# Side-chain variants of a minibinder against Gilvimarinus CcmA

The binder covers a surface of helices, loops and a short stretch of strand on CcmA, the cytochrome c biogenesis heme-transporting ATPase of Gilvimarinus. The surface mixes aromatic and aliphatic side chains with charged groups and exposed backbone. Every structure and binding outcome described here is computed rather than measured.

Target sequence: MSEPLLTLENLSCERDGRTLFSGVHYTCNRGTLLQIVGFNGAGKTTLLHTLAGLLPASSGTVLWRGQPAHRQRQAFYQELLYLGHQVPVKPQLSVRENLLWLGALNPPATEAAIAEALAEVDLAGFEDSPSYALSAGQKRRVLLAQLYLSRATLWILDEPFTAIDKAGVQKLEAAMACHAAKGGVVLFTSHQPLAMAEFSILDLSAYQTPQEFADA

Starting binder sequence: SEILKTLRFQAKIFARYKDELKYDEFLRMQLEKFASRIEKYTGIELKSDSNEGYKEFIKLADKYFEENQ

The 69-residue binder meets this surface with two helices. The first runs from target P108 past L100 and W101 to K90. The second lies across target Y77, Y82 and L102 and reaches R73 and Q74. Each round applies one or more swaps to the current lead, the best design up to that point.

## 1. F9→L/S36→N

In the F9→L/S36→N variant, the predicted interaction with the target is about as strong as before. In the starting design, binder F9 in the first helix rests against target E97 and L100, and binder S36 in the second hydrogen-bonds to target Q74. The variant cannot be placed reliably on the target, so what the new side chains do is uncertain. The starting design remains the current lead.

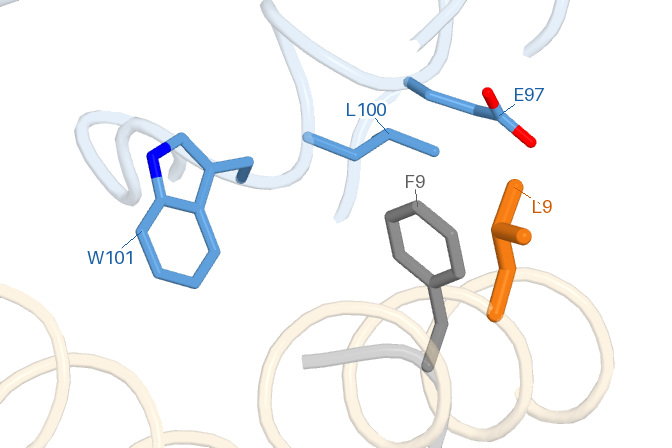
F9→L beside target E97, L100 and W101, with the old side chain in gray, the new one in orange and target residues in blue. Dashes in these pictures mark polar contacts in a single prediction; the description keeps to bonds found in a majority of the models.

## 2. E25→L/M29→F

Modeling suggests that, with E25→L/M29→F, the binder retains its affinity. In the second helix, L25 settles against target L54, which E25 only grazes. Binder F29 keeps the methionine's contacts with target L54 and Y77 and extends to L80 and Y82, while binder D24 gains a salt bridge to target K90. The broader nonpolar contact brings no clear advantage, and neither swap is kept.

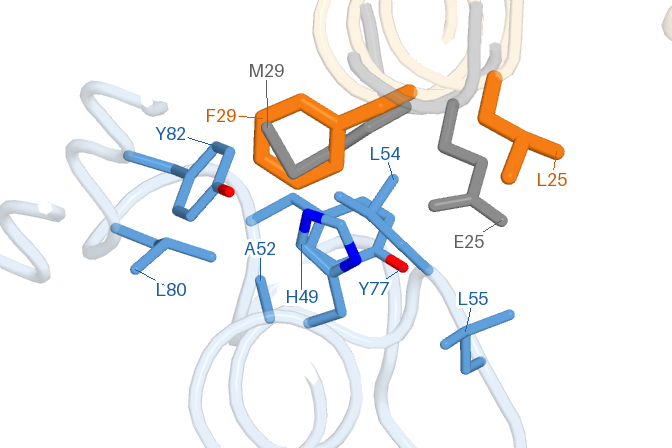
M29→F and E25→L near target L54, Y77, L80 and Y82.

## 3. R37→N/D49→Y

Carrying R37→N/D49→Y, the binder is predicted to bind better than the current lead. In the second helix, N37 still touches target L105 but lacks the arginine's hydrogen bond to that residue's backbone. In a binder loop, Y49 hydrogen-bonds to target Q74, whereas D49 has no lasting contact. Binder Q30 also gains a hydrogen bond to the backbone of target W101. The tyrosine's longer reach may help, but the swaps are not tested separately. Both are carried forward.

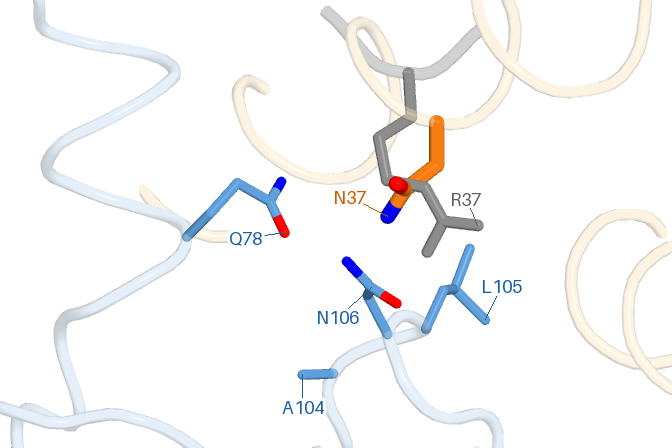
R37→N with target Q78, A104, L105 and N106.

## 4. E25→D

In the E25→D variant, the modelled interaction is preserved. Binder E25 skims target L54 and L55, and the shorter aspartate sits against L54 with the same charge. Binder Q30 loses its hydrogen bond to the backbone of target W101. These changes may be minor or may offset each other, and the current lead stays.

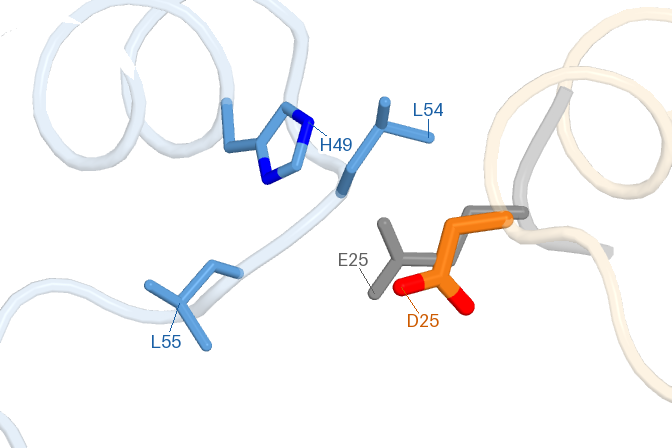
E25→D with target H49, L54 and L55.

## 5. K33→W

With K33→W, the binder is expected to keep its affinity. Binder K33, in the second helix, lies against target Y77 and hydrogen-bonds to the backbone of target L80. Tryptophan gives up that bond and spreads over target Y77, L80, Y82 and L105, while the bond from binder Q30 to target W101 disappears. Added packing plausibly compensates for lost polar contacts. The swap is not kept.

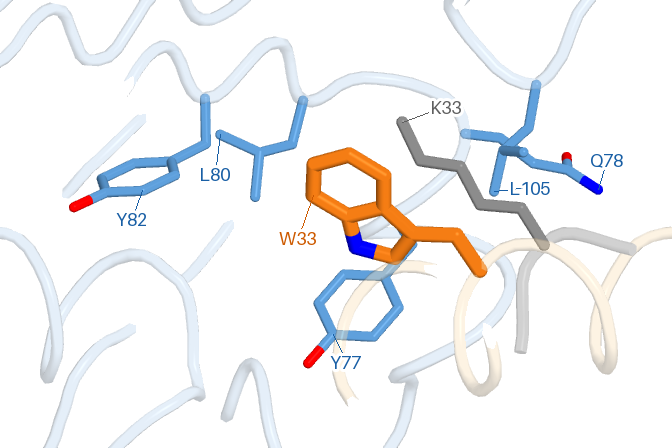
K33→W among target Y77, L80, Y82 and L105.

## 6. I3→F/T6→D

Carrying I3→F/T6→D, the binder is predicted to bind much like the current lead. Near the start of the first helix, F3 keeps the isoleucine's contact with target P108 and adds L105. Binder D6 touches target L100 as well as L105, the threonine's partner. Binder K33, F34 and Y41 gain contacts with target A104, L105 and P108, respectively. Wider coverage of this target loop seems insufficient by itself, and both swaps are set aside.

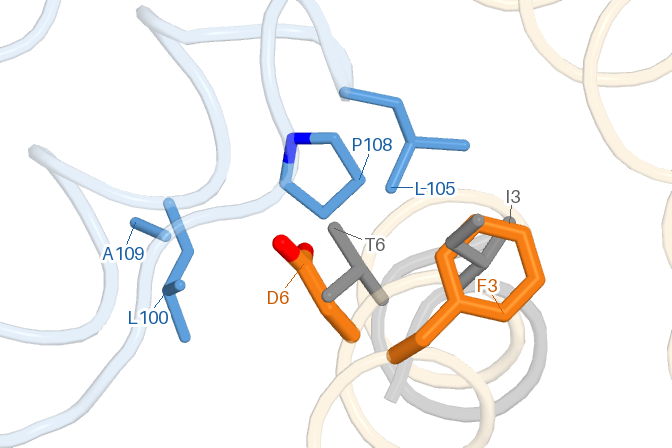
T6→D and I3→F beside target L100, L105, P108 and A109.

## 7. Q10→Y/S36→Y

In the Q10→Y/S36→Y variant, the computed strength of the interaction is about unchanged. Binder Q10, in the first helix, hydrogen-bonds to the backbone of target L100 and touches L105. Its tyrosine replacement lies against target L100, W101 and A104 and bonds to their backbone. Binder Y36 adds target Q78 to the serine's contact with Q74. Other binder residues gain contacts with target A104 and L105, but binder I3 leaves target P108. The rings appear to fit without net benefit and are not carried forward.

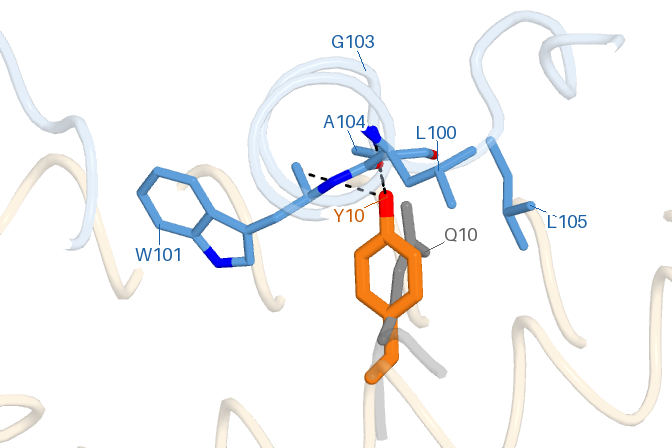
Q10→Y with target L100, W101, A104 and L105.

## 8. F9→E/E32→Y

Modeling suggests that, with F9→E/E32→Y, the binder gains a great deal of affinity. Binder F9 rests on target E97 and L100. Glutamate keeps the L100 contact and forms a salt bridge with target R96, although it also approaches the like-charged target E111. In the second helix, Y32 trades the glutamate's salt bridge with target R73 for packing against R73, Q74 and Y77.

The start of the first helix also engages: binder E2 meets target T110, binder L7 meets target P108, and binder T6 hydrogen-bonds to the backbone of target A109. Binder I13 loses target L93. Charge pairing at position 9 and a broad ring at position 32 could each contribute, but their shares are unknown. The variant becomes the current lead.

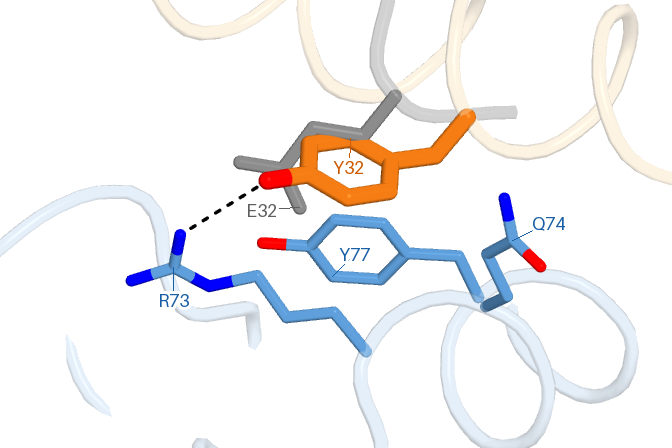
E32→Y with target R73, Q74 and Y77.

## 9. T6→W/F14→M

Carrying T6→W/F14→M, the binder is predicted to bind far worse than the current lead. In the first helix, T6 touches target P108 and bonds to the backbone of target A109, while F14 rests on target W101. The variant has no dependable modelled placement, so its contacts cannot explain the drop. Tryptophan may be too bulky beside the target loop, though losing the ring at position 14 could also matter. Neither swap is kept.

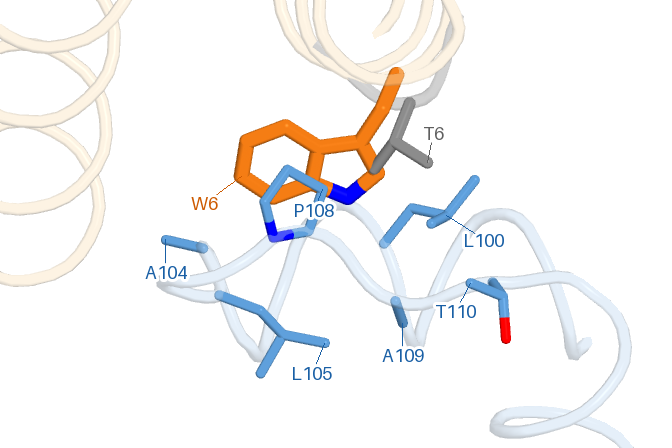
T6→W near target L100, L105, P108, A109 and T110.

## 10. R16→L/K33→F

In the R16→L/K33→F variant, the predicted interaction is greatly weakened. Binder R16, in the first helix, only brushes target Q92 and L93, and leucine makes no persistent contact. Binder F33 still lies against target Y77 and L105 but lacks the lysine's hydrogen bonds to target Q78 and L80. Binder M29 loses target A52 and L80, and binder Q30 loses its bond to target W101, although binder Y49 gains target R73.

The lost bonds are a tempting explanation, yet tryptophan at position 33 also gives up the L80 bond and is tolerated in round 5. The smaller ring, the changed lead or R16→L could account for the difference. The current lead stays.

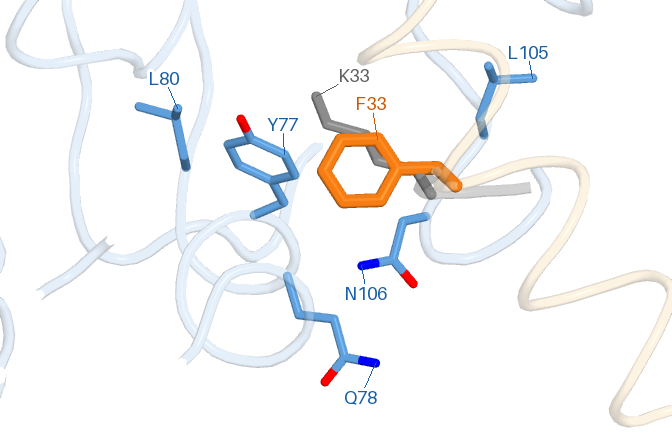
K33→F with target Y77, Q78, L80 and L105.

## 11. E20→R

With E20→R, the binder is expected to lose much of its affinity. Binder E20, late in the first helix, forms a salt bridge with target K90. Arginine reverses the charge and finds no stable partner. Binder Y17 also leaves target K90, and binder I13 and Q30 stop packing against target W101. A new salt bridge from binder R16 to target E97 does not make up the loss. This single swap suggests that the acid helps hold the surrounding interface in place, and E20 is retained.

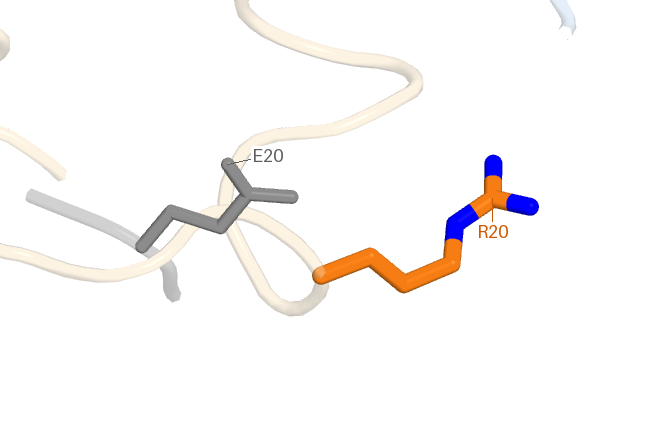
E20→R, with the old binder laid onto the new pose and no target residue near enough to be drawn.

## 12. S36→N

Carrying S36→N, the binder is predicted to bind like the current lead. Serine and asparagine both touch target Q78, and no other contacts change. Together with rounds 1 and 7, this suggests a permissive position in the second helix. The swap is not kept.

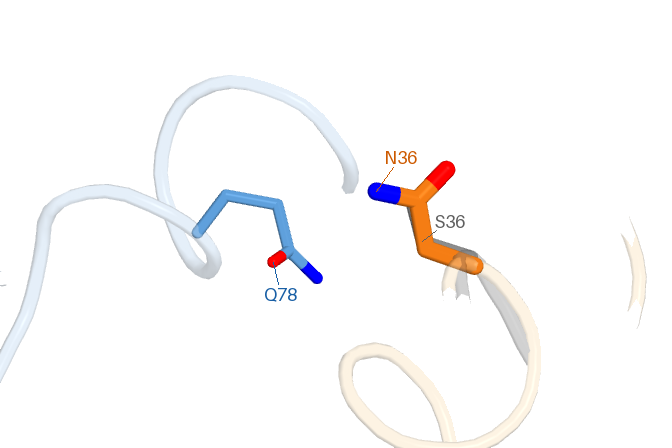
S36→N beside target Q78.

## 13. Q10→R

In the Q10→R variant, the modelled interaction is much weaker. Binder Q10 lies against target L100 and hydrogen-bonds to the backbone of L100 and A104. Arginine bonds to the backbone of target L100 and L105 and touches L100, A104 and P108, while binder Y32 loses target Q74. These contacts do not readily explain so large a drop. Since bulky tyrosine is tolerated in round 7, positive charge or altered bonding geometry seems a likelier cause than size. The lead keeps Q10.

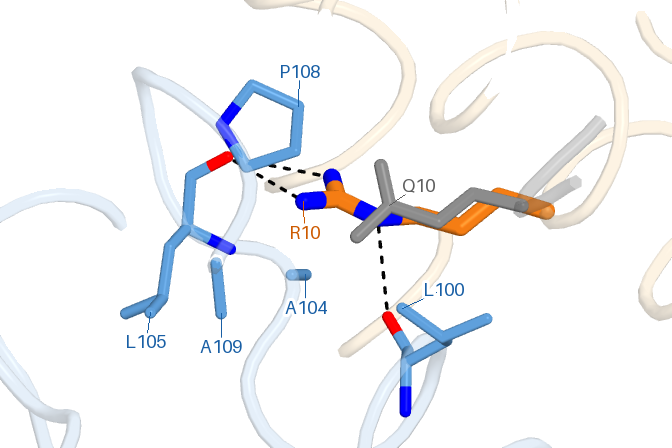
Q10→R with target L100, A104, L105 and P108.

## 14. L27→S/A35→N

Modeling suggests that, with L27→S/A35→N, the binder loses affinity. In the second helix, L27 sits against target W101, which the small, polar serine hardly reaches. Binder A35 only grazes target Q74, and asparagine has no consistent contact. Among other rearrangements, binder L21 moves onto target W101, while binder E9 leaves target L100 and binder Y17 leaves target K90. Poorer packing at position 27 is a plausible cause, though it is not isolated. Both swaps are dropped.

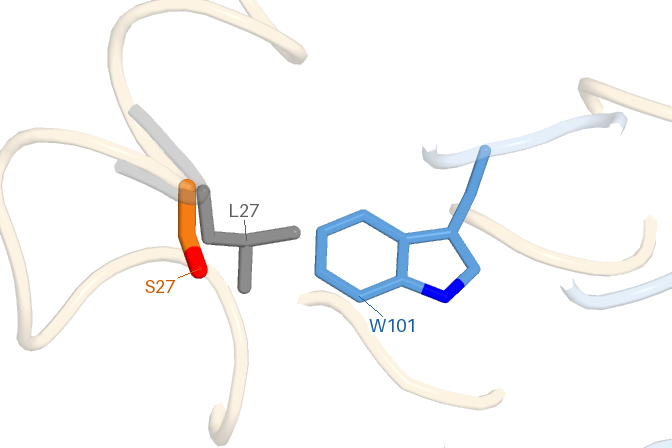
L27→S beside target W101.

## 15. E25→P

Carrying E25→P, the binder is predicted to bind better than the current lead. Proline rests against target L54, which glutamate only skims, and binder F14 loses its contact with target W101. Leucine and aspartate at position 25 also reach L54 in earlier leads without a gain, so that contact alone is an unlikely explanation. Proline restricts the backbone and often suits the first turn of a helix, so it may steady the start of the second helix. The swap is carried forward.

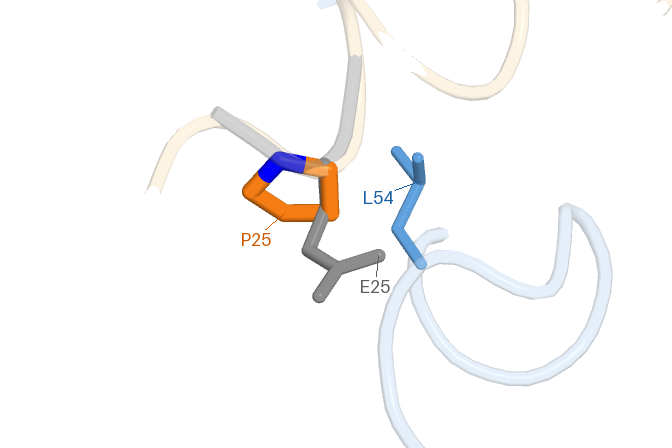
E25→P beside target L54.

## 16. F26→P

In the F26→P variant, the computed interaction is severely weakened. Binder F26 nestles among target Y82, P88, W101 and L102. Proline reaches none of these and merely brushes target L54. A few contacts form elsewhere, but binder E9 loses its salt bridge with target R96. Removing the ring probably leaves a hydrophobic pocket unfilled, and consecutive prolines may also distort the helix. The lead keeps F26.

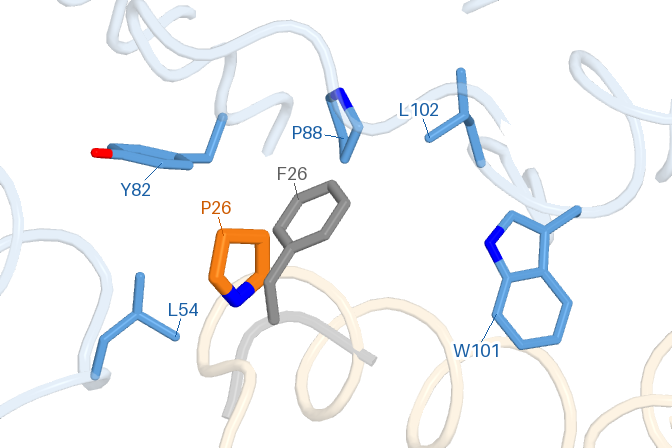
F26→P with target L54, Y82, P88, W101 and L102.

## 17. Q10→E/N37→T

With Q10→E/N37→T, the binder is expected to retain its affinity. Binder E10 still touches target L100 but, lacking the amide donor, loses the backbone hydrogen bonds to L100 and A104. Binder N37 in the current lead bonds to the backbone of target L105 and touches P108, whereas threonine contacts target N106. Binder E2 and K5 release target T110 and E111, while binder T6, I13 and F14 gain target L100, L93 and W101, respectively. New packing may balance the lost polar contacts. Neither swap is kept.

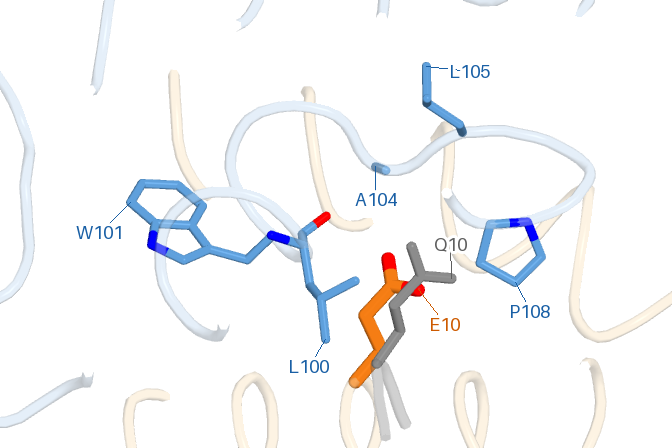
Q10→E with target L100, W101, A104 and L105.

## The final design

The best design overall is the round 15 variant, which carries F9→E/E25→P/E32→Y/R37→N/D49→Y. It is predicted to bind far better than the starting design, and its interface is modelled with confidence.

Final binder sequence: SEILKTLREQAKIFARYKDELKYDPFLRMQLYKFASNIEKYTGIELKSYSNEGYKEFIKLADKYFEENQ

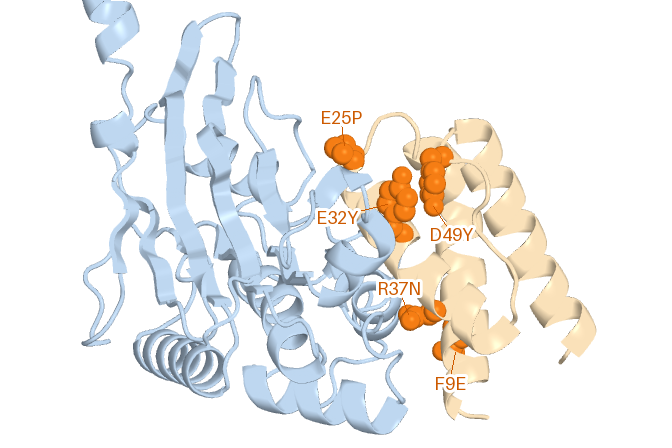
The final complex, with the target in pale blue, the binder in pale orange and the side chains that differ from the start as orange spheres.

## What the predictions favor

The predictions favor a hydrophobic center, with an aromatic ring at binder position 26 among target Y82, P88, W101 and L102. Around it, nonpolar side chains at binder positions 13 and 27 cover target W101, and methionine or phenylalanine at 29 covers target L54 and Y77. Proline is preferred at binder position 25.

Toward the edge, they favor an acid at binder position 20 facing target K90. An acid at 9 facing target R96 and a tyrosine at 32 against target R73, Q74 and Y77 are supported as a pair, as are asparagine at 37 and tyrosine at 49. Binder T6, Q10, Q30, K33 and N37 offer hydrogen-bond donors to exposed target backbone, although some of these bonds appear exchangeable for packing. Binder position 36 tolerates varied side chains.

The clearest things to avoid in the binder are arginine at 10 or 20 and proline at 26. The pairs T6→W/F14→M, R16→L/K33→F and, less severely, L27→S/A35→N are also disfavored. Larger side chains that simply touch more of this surface do not reliably improve predicted binding.